Reshaping a minibinder for a YutD family protein, one design at a time

Our target is a YutD family protein from Paenibacillus, possibly one domain of it: MIQIGGRTYELIQNYKNAWDAEAFKQRYSEVLDRYDYILGDWGYEKLRLKGFLRDNHPKANRDTAFSGITDYINEYCNFGCAYFVLQKTKDARDNKEHKEPREQKGSSKASASPSPENASEQL
Our starting binder is a 63-residue minibinder: PPPISEAAFENVFDLLETRVRRRYGGRPVSLDEALRDAMRIEPLLSEANLRAIARAVLERLAQ

Let's look at the site first. The target offers helix residues Arg27, Glu30, Val31, Leu32, Tyr72, Glu75 and Tyr76, a strand running Arg48, Leu49, Lys50, and loops that include Tyr35, Tyr44, Lys46, Lys59 and Asp63. So we have basic side chains, several tyrosines and a small greasy patch around Val31. The binder answers with its first helix, the start of its second, and the loop from 42 to 45. Structures and binding effects alike are computed here, and none has been measured. Each design is compared with the best one so far, which I call the template.

The first design puts methionine in place of Ala8 and isoleucine in place of Leu15, both on the binder's first helix. Ala8 grazes Ser29, Glu30 and Val31 of the target; Leu15 packs against Arg48 and Lys50. The pair is predicted to weaken affinity for the target, so the template stays. Met8 now packs on Ser29, Val31 and Leu32, while Ile15 reaches Arg48, Tyr72 and Tyr76 but gives up Lys50. That lost contact may be part of the cost.

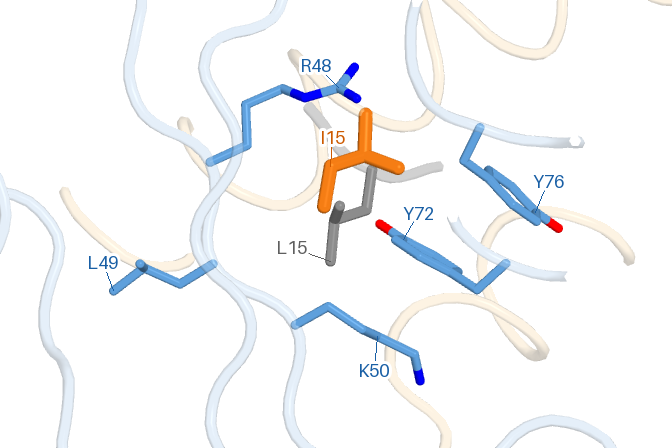
Isoleucine in place of Leu15, near target residues Arg48, Lys50, Tyr72 and Tyr76; the old side chain is gray, the new one orange and the target's residues blue. Dashes in these pictures mark polar contacts in a single prediction; the text counts only contacts that most of the models share.

Next, glycine in place of Ser5 and leucine in place of Glu42, both in loops. Ser5 hydrogen-bonds to the target's Glu30 through backbone and side chain alike. Glu42 packs on Val31 and Tyr35 and hydrogen-bonds to Tyr35. Judged against the template, the predicted effect on binding is a reduction, and neither mutation is kept. Gly5 holds no lasting contact, and Leu42 only brushes Tyr35. Glycine has no side chain to bond with, which probably hurts, though the two changes can't be separated.

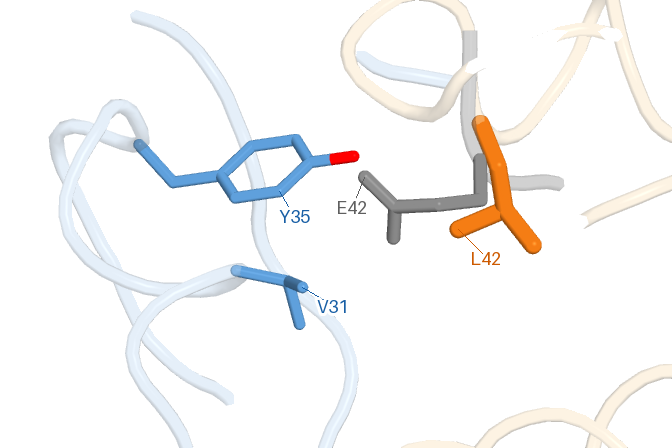
Leucine in place of Glu42, beside target residues Val31 and Tyr35.

Now methionine in place of Arg23, on the first helix, and lysine in place of Pro43, in the loop. Arg23 just grazes the target's Tyr76, and Pro43 packs on Thr64. With both installed, the binder is expected to prove inferior, and we return to the template. Lys43 actually gains a salt bridge with Asp63 and keeps Thr64, while Met23 touches nothing steadily. The contacts don't explain this result; a new charge pair is no guarantee.

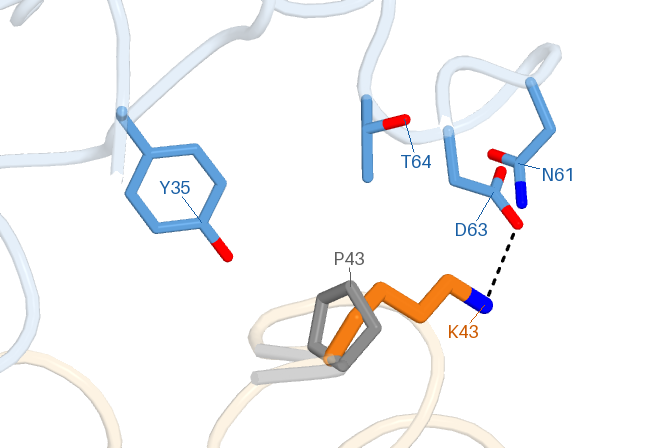
Lysine in place of Pro43, near target residues Tyr35, Asn61, Asp63 and Thr64.

Methionine in place of Ala8 comes back, now with aspartate in place of Asn11, one helical turn along. Asn11 hydrogen-bonds to Arg27 and to the backbone of Leu49, and packs on Leu49. The prediction leaves affinity about as it is, so the template is unchanged. Asp11 forms a salt bridge with Arg27, and binder residue Glu10 pairs with Arg27 and Lys46. Against that, Ser5 loses its bonds to Glu30, and Asp14 loses its bridge to Arg27. The gains and losses may simply offset each other.

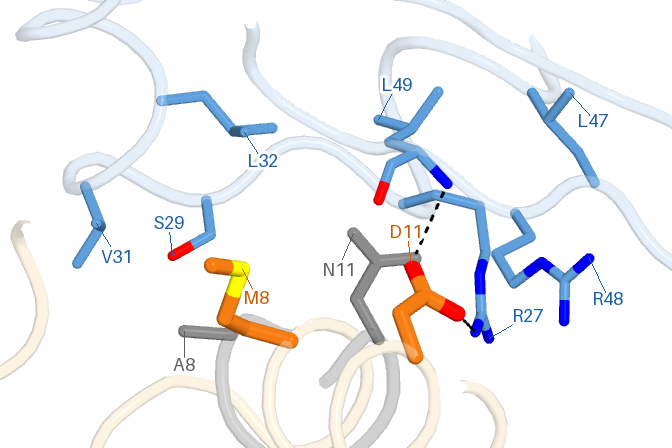
Aspartate in place of Asn11 and methionine in place of Ala8, near target residues Arg27, Ser29, Val31 and Leu49.

The following design has tyrosine in place of Ile4, in the leading loop, and methionine in place of Asn11. Ile4 only grazes Glu30; Asn11 has the bonds we just described. Judged against the template, the modelled effect is a reduction, and both are dropped. Tyr4 does no more than Ile4 did. Met11 packs on Val31, Leu32 and Leu49 but cannot hydrogen-bond to Arg27 as asparagine does, and that trade is a likely part of the loss.

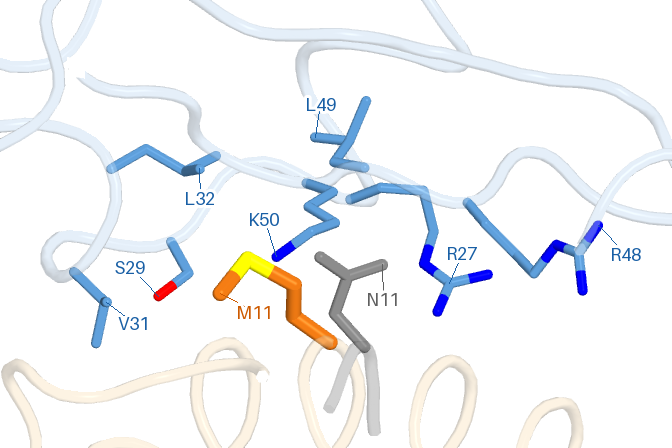
Methionine in place of Asn11, near target residues Arg27, Val31, Leu32 and Leu49.

Here we have leucine in place of Thr18, on the first helix, and leucine in place of Ile41, at the start of the second. Thr18 packs on the target's Tyr44 and hydrogen-bonds to Arg48. Ile41 makes a backbone hydrogen bond to Lys50. With this pair, the binder is predicted to be superior, and both mutations join the template. Leu18 now packs on Tyr44 and Tyr76; Leu41 merely skims Tyr35, Lys50 and Thr64. A larger greasy side chain between two tyrosines is a sensible reason, but the pair shares the credit.

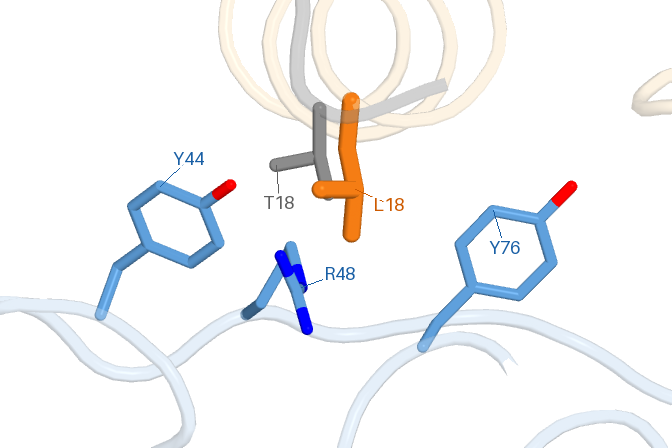
Leucine in place of Thr18, near target residues Tyr44, Arg48 and Tyr76.

On that new template, we try glutamine in place of Leu15 and histidine in place of Arg19, a turn apart on the first helix. Leu15 packs on Lys50. Arg19 forms a salt bridge with Asp63 and packs on Tyr76. The pair is predicted to weaken affinity by a large margin, and the template stands. Gln15 still packs on Lys50 and adds a hydrogen bond to the backbone of Leu49. His19 stays on Tyr76 but loses Asp63, perhaps because histidine carries a weaker positive charge than arginine.

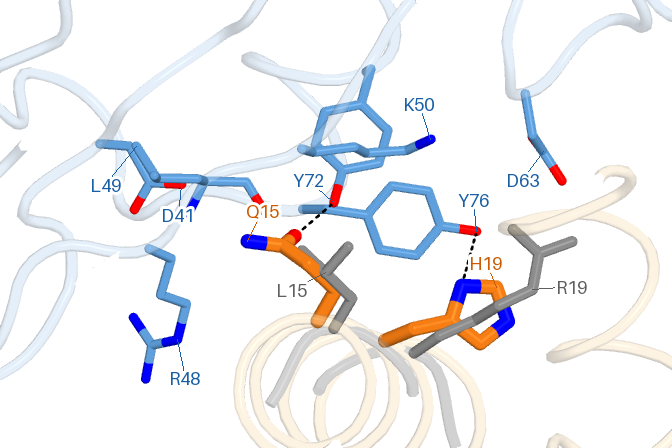
Glutamine in place of Leu15 and histidine in place of Arg19, near target residues Arg48, Lys50, Asp63 and Tyr76.

Then lysine in place of Arg19, with isoleucine in place of Leu44 in the loop. Leu44 makes a backbone hydrogen bond to the target's Arg34 and packs on Arg34, Tyr35 and Lys59. The predicted effect of the pair is a reduction, so neither is carried forward. Lys19 keeps both the Asp63 bridge and the Tyr76 contact. Ile44 loses the backbone bond and Lys59. The visible damage is at 44, though with two mutations the blame remains unproven.

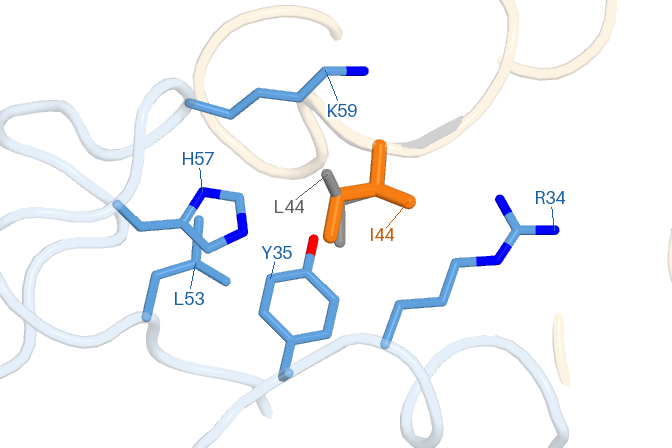
Isoleucine in place of Leu44, near target residues Arg34, Tyr35, Leu53 and Lys59.

A single mutation now: glycine in place of Ala8, which in this template packs on the target's Val31. With glycine installed, the binder is expected to prove superior, and Gly8 enters the template. Gly8 itself only skims Ser29 and Val31. But Ile4 now packs on Val31, and Asn11 regains its hydrogen bond to Arg27. The smaller residue may be making room for its neighbors.

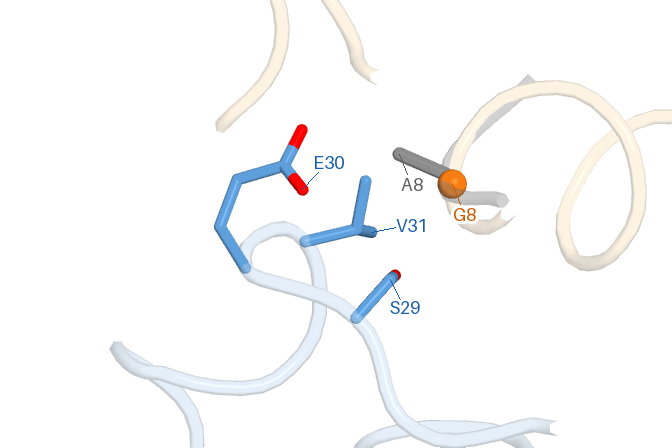
Glycine in place of Ala8, near target residues Ser29, Glu30 and Val31.

Another single change: valine in place of Leu15, which here packs on Arg48 and Lys50. Affinity is predicted to stay about as it is, and the template keeps its leucine. Val15 packs on the same two residues, though Asn11 loses its bond to Arg27. Valine is shorter but still greasy, which may be enough here.

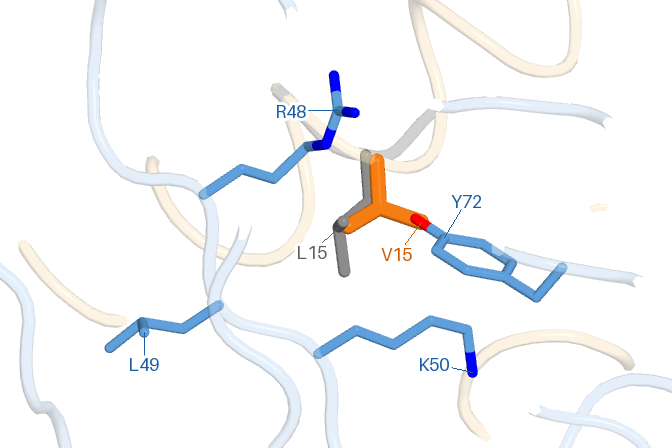
Valine in place of Leu15, near target residues Arg48, Leu49, Lys50 and Tyr72.

Aspartate in place of Asn11 returns, this time beside arginine in place of Glu42. Asn11 hydrogen-bonds to Arg27, both side chain and backbone, and Glu42 hydrogen-bonds to Tyr35. Judged against the template, the predicted effect is a large reduction, and both are discarded. The model can't place this binder dependably, so there are no new contacts to interpret. Remember that Asp11 came out level in other company, so we can't pin this on it.

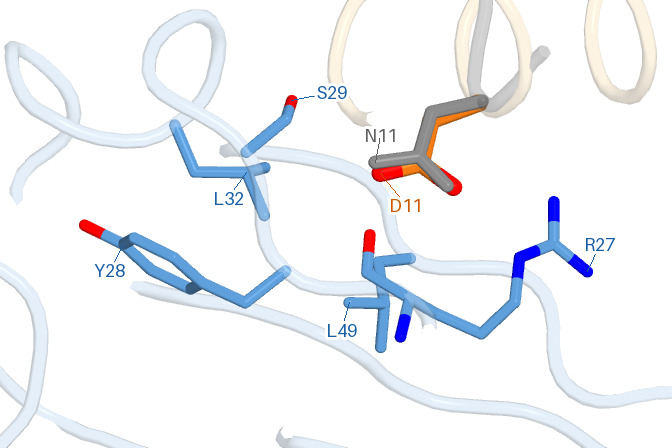
Aspartate in place of Asn11, with the variant laid onto the earlier design's pose, near target residues Arg27, Ser29 and Leu49.

Now alanine in place of Ser46, in the loop just past the contact stretch. Ser46 has no steady contact with the target. The binder is predicted to be equivalent, and the template keeps its serine. Ala46 makes no steady contact either, so a neutral result fits.

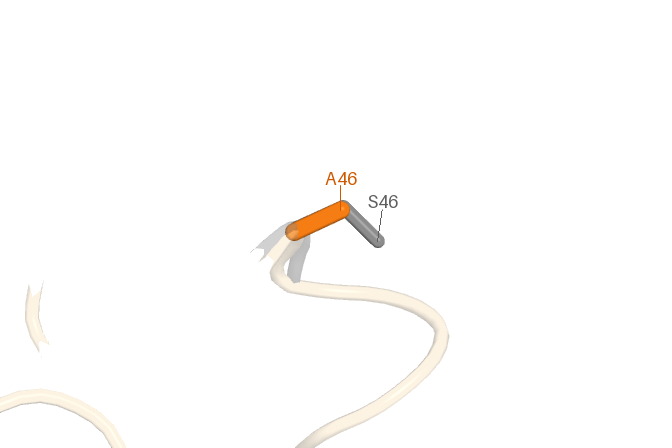
Alanine in place of Ser46, with no target residue close enough to be drawn.

Next, glutamine in place of Asp14, on the first helix, and tyrosine in place of Pro43. Asp14 forms salt bridges with Arg27 and Lys46 and packs on Arg48; Pro43 packs on Thr64. Together they are predicted to weaken affinity severely, and the template is untouched. Gln14 keeps a hydrogen bond to Arg27, but being neutral it can't form salt bridges, a probable cost. Tyr43 packs on Tyr35, Leu53 and Lys59, while neighboring Leu44 loses Tyr35 and Lys59.

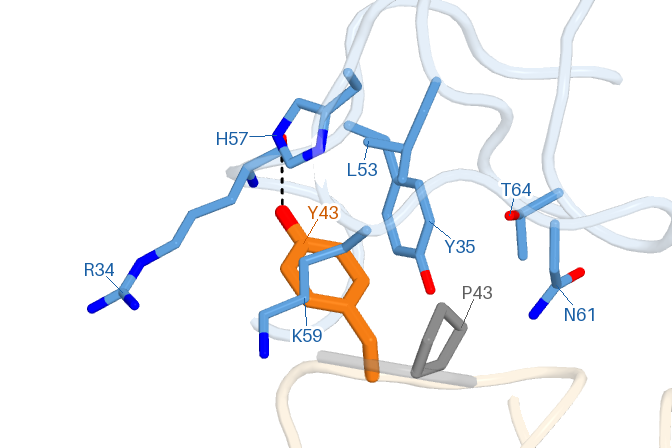
Tyrosine in place of Pro43, near target residues Tyr35, Leu53, Lys59 and Thr64.

We go back to position 8 with glutamine in place of Gly8, plus isoleucine in place of Leu41. Both old residues make only glancing contacts: Gly8 with Ser29 and Val31, Leu41 with Tyr35, Lys50 and Thr64. The predicted effect is a large reduction, and the template holds. Gln8 packs on Ser29 and Val31, and Ile41 restores a backbone hydrogen bond to Lys50. Yet Ile4 leaves Val31 and Ser5 loses its bonds to Glu30. The bulkier glutamine may be crowding them, though Ile41 could contribute.

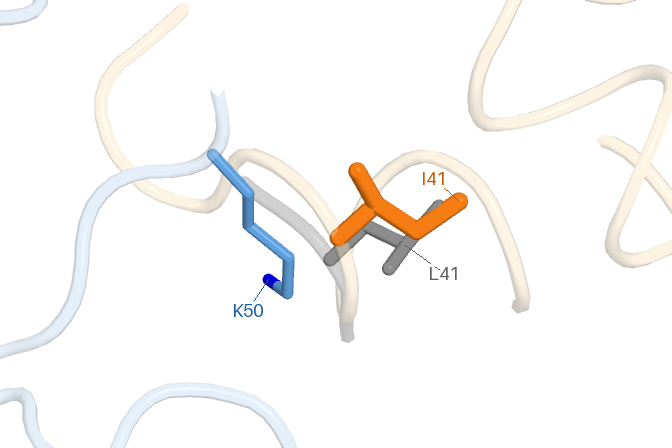
Isoleucine in place of Leu41, near target residue Lys50.

Position 15 again, alone: glutamate in place of Leu15, which packs on Arg48 and Lys50. With Glu15 installed, the binder is expected to prove inferior, and leucine stays. Glu15 still packs on Lys50 but loses Arg48, and no salt bridge appears despite the basic surroundings. A charged side chain is probably a poor substitute for greasy packing here.

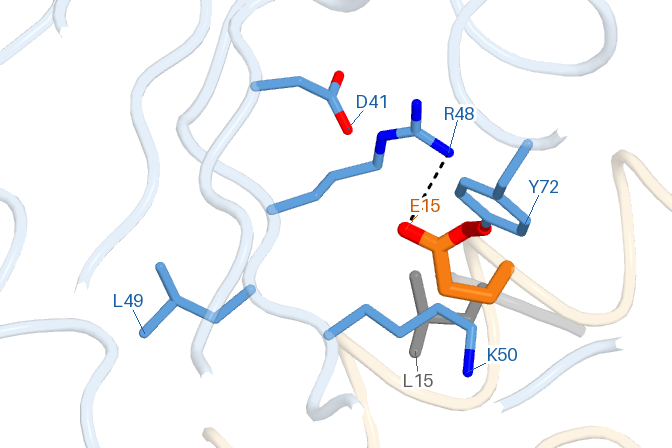
Glutamate in place of Leu15, near target residues Arg48, Leu49, Lys50 and Tyr72.

Now phenylalanine in place of Glu42, with alanine in place of Ser46 once more. Glu42 hydrogen-bonds to Tyr35; Ser46 touches nothing steadily. The pair is predicted to improve affinity for the target, and both mutations join the template. Phe42 only grazes Tyr35, but Asn11 now packs on Val31 and Pro43 on Lys59. Since Ala46 alone was neutral on this same template, Phe42 is the likelier source, although its own contacts don't show why.

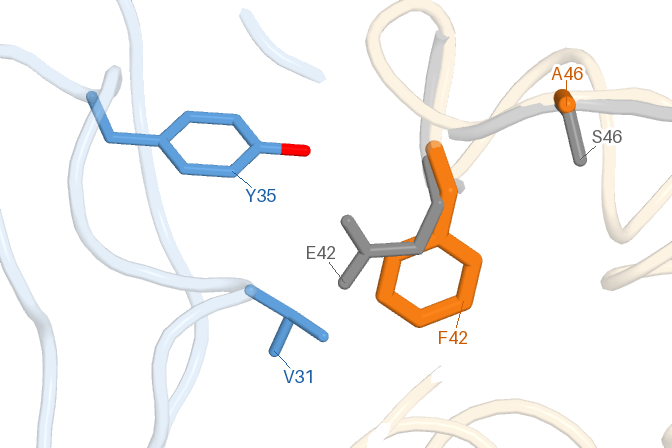
Phenylalanine in place of Glu42 and alanine in place of Ser46, near target residues Val31 and Tyr35.

On this template, we test alanine in place of Leu15 and lysine in place of Arg40, on the second helix. Leu15 packs on Arg48 and Lys50. Arg40 makes a backbone hydrogen bond to Asn61 and a salt bridge with Asp63. Judged against the template, the predicted effect is a reduction, and both are rejected. Ala15 barely reaches Lys50 and Tyr72, as its small size would suggest. Lys40 keeps the backbone bond but not the salt bridge. Either loss could matter.

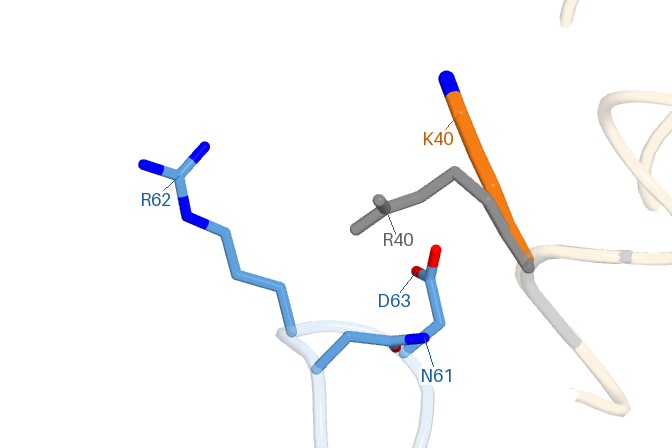
Lysine in place of Arg40, near target residues Asn61, Arg62 and Asp63.

Finally, lysine in place of Leu44, on its own. Leu44 has its backbone bond to Arg34 and its packing on Arg34, Tyr35 and Lys59. This one is predicted to weaken affinity by a large margin, and leucine remains. Lys44 keeps only the packing on Arg34. Putting a positive charge beside Arg34 and Lys59 probably adds repulsion to the lost contacts.

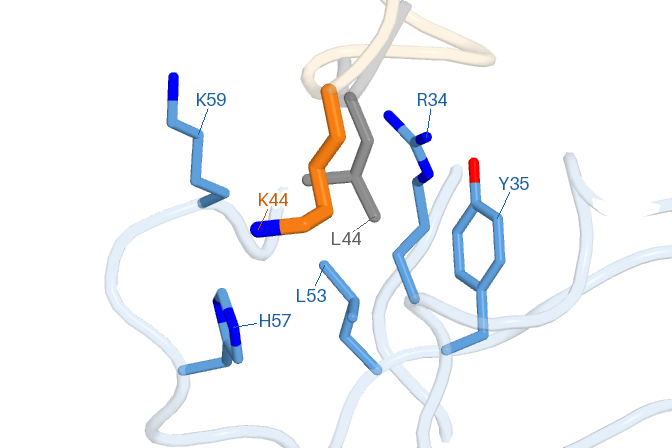
Lysine in place of Leu44, near target residues Arg34, Tyr35, Leu53 and Lys59.

So the template we now hold is the overall best, predicted to bind far better than the start. It carries glycine at 8, leucine at 18 and 41, phenylalanine at 42 and alanine at 46: PPPISEAGFENVFDLLELRVRRRYGGRPVSLDEALRDAMRLFPLLAEANLRAIARAVLERLAQ

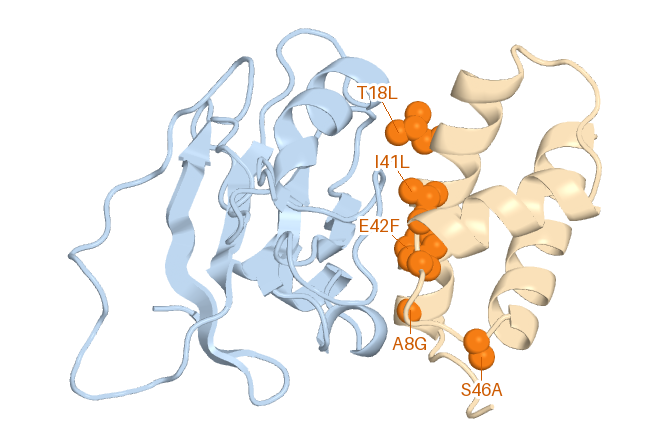
The whole final complex, target in pale blue and binder in pale orange, with the side chains that differ from the start shown as orange spheres.

What does this target want from a binder? The predictions favor a greasy side chain at 15, over Arg48 and Lys50: leucine or valine, not glutamate. Glutamine, alanine and isoleucine also did poorly, but each had a partner. They favor leucine at 44, against Arg34, Tyr35 and Lys59, and clearly disfavor lysine there. Leucine at 18, between Tyr44 and Tyr76, looks good, with credit shared with Leu41.

Near Val31, keep position 8 small, so that Ile4 and Ser5 can do their work. Asn11 is best left alone: no replacement gained anything, though all were tested in pairs. For charge, keep acidic Asp14 facing Arg27 and Lys46, and basic Arg19 and Arg40 facing Asp63; changes there always fared worse, again only in pairs. Pro43 is also worth keeping, on similarly shared evidence. Phenylalanine suits 42, and 46 seems free to vary. Above all, avoid judging a mutation by the contacts it adds, because several designs gained contacts and were still predicted to bind less well.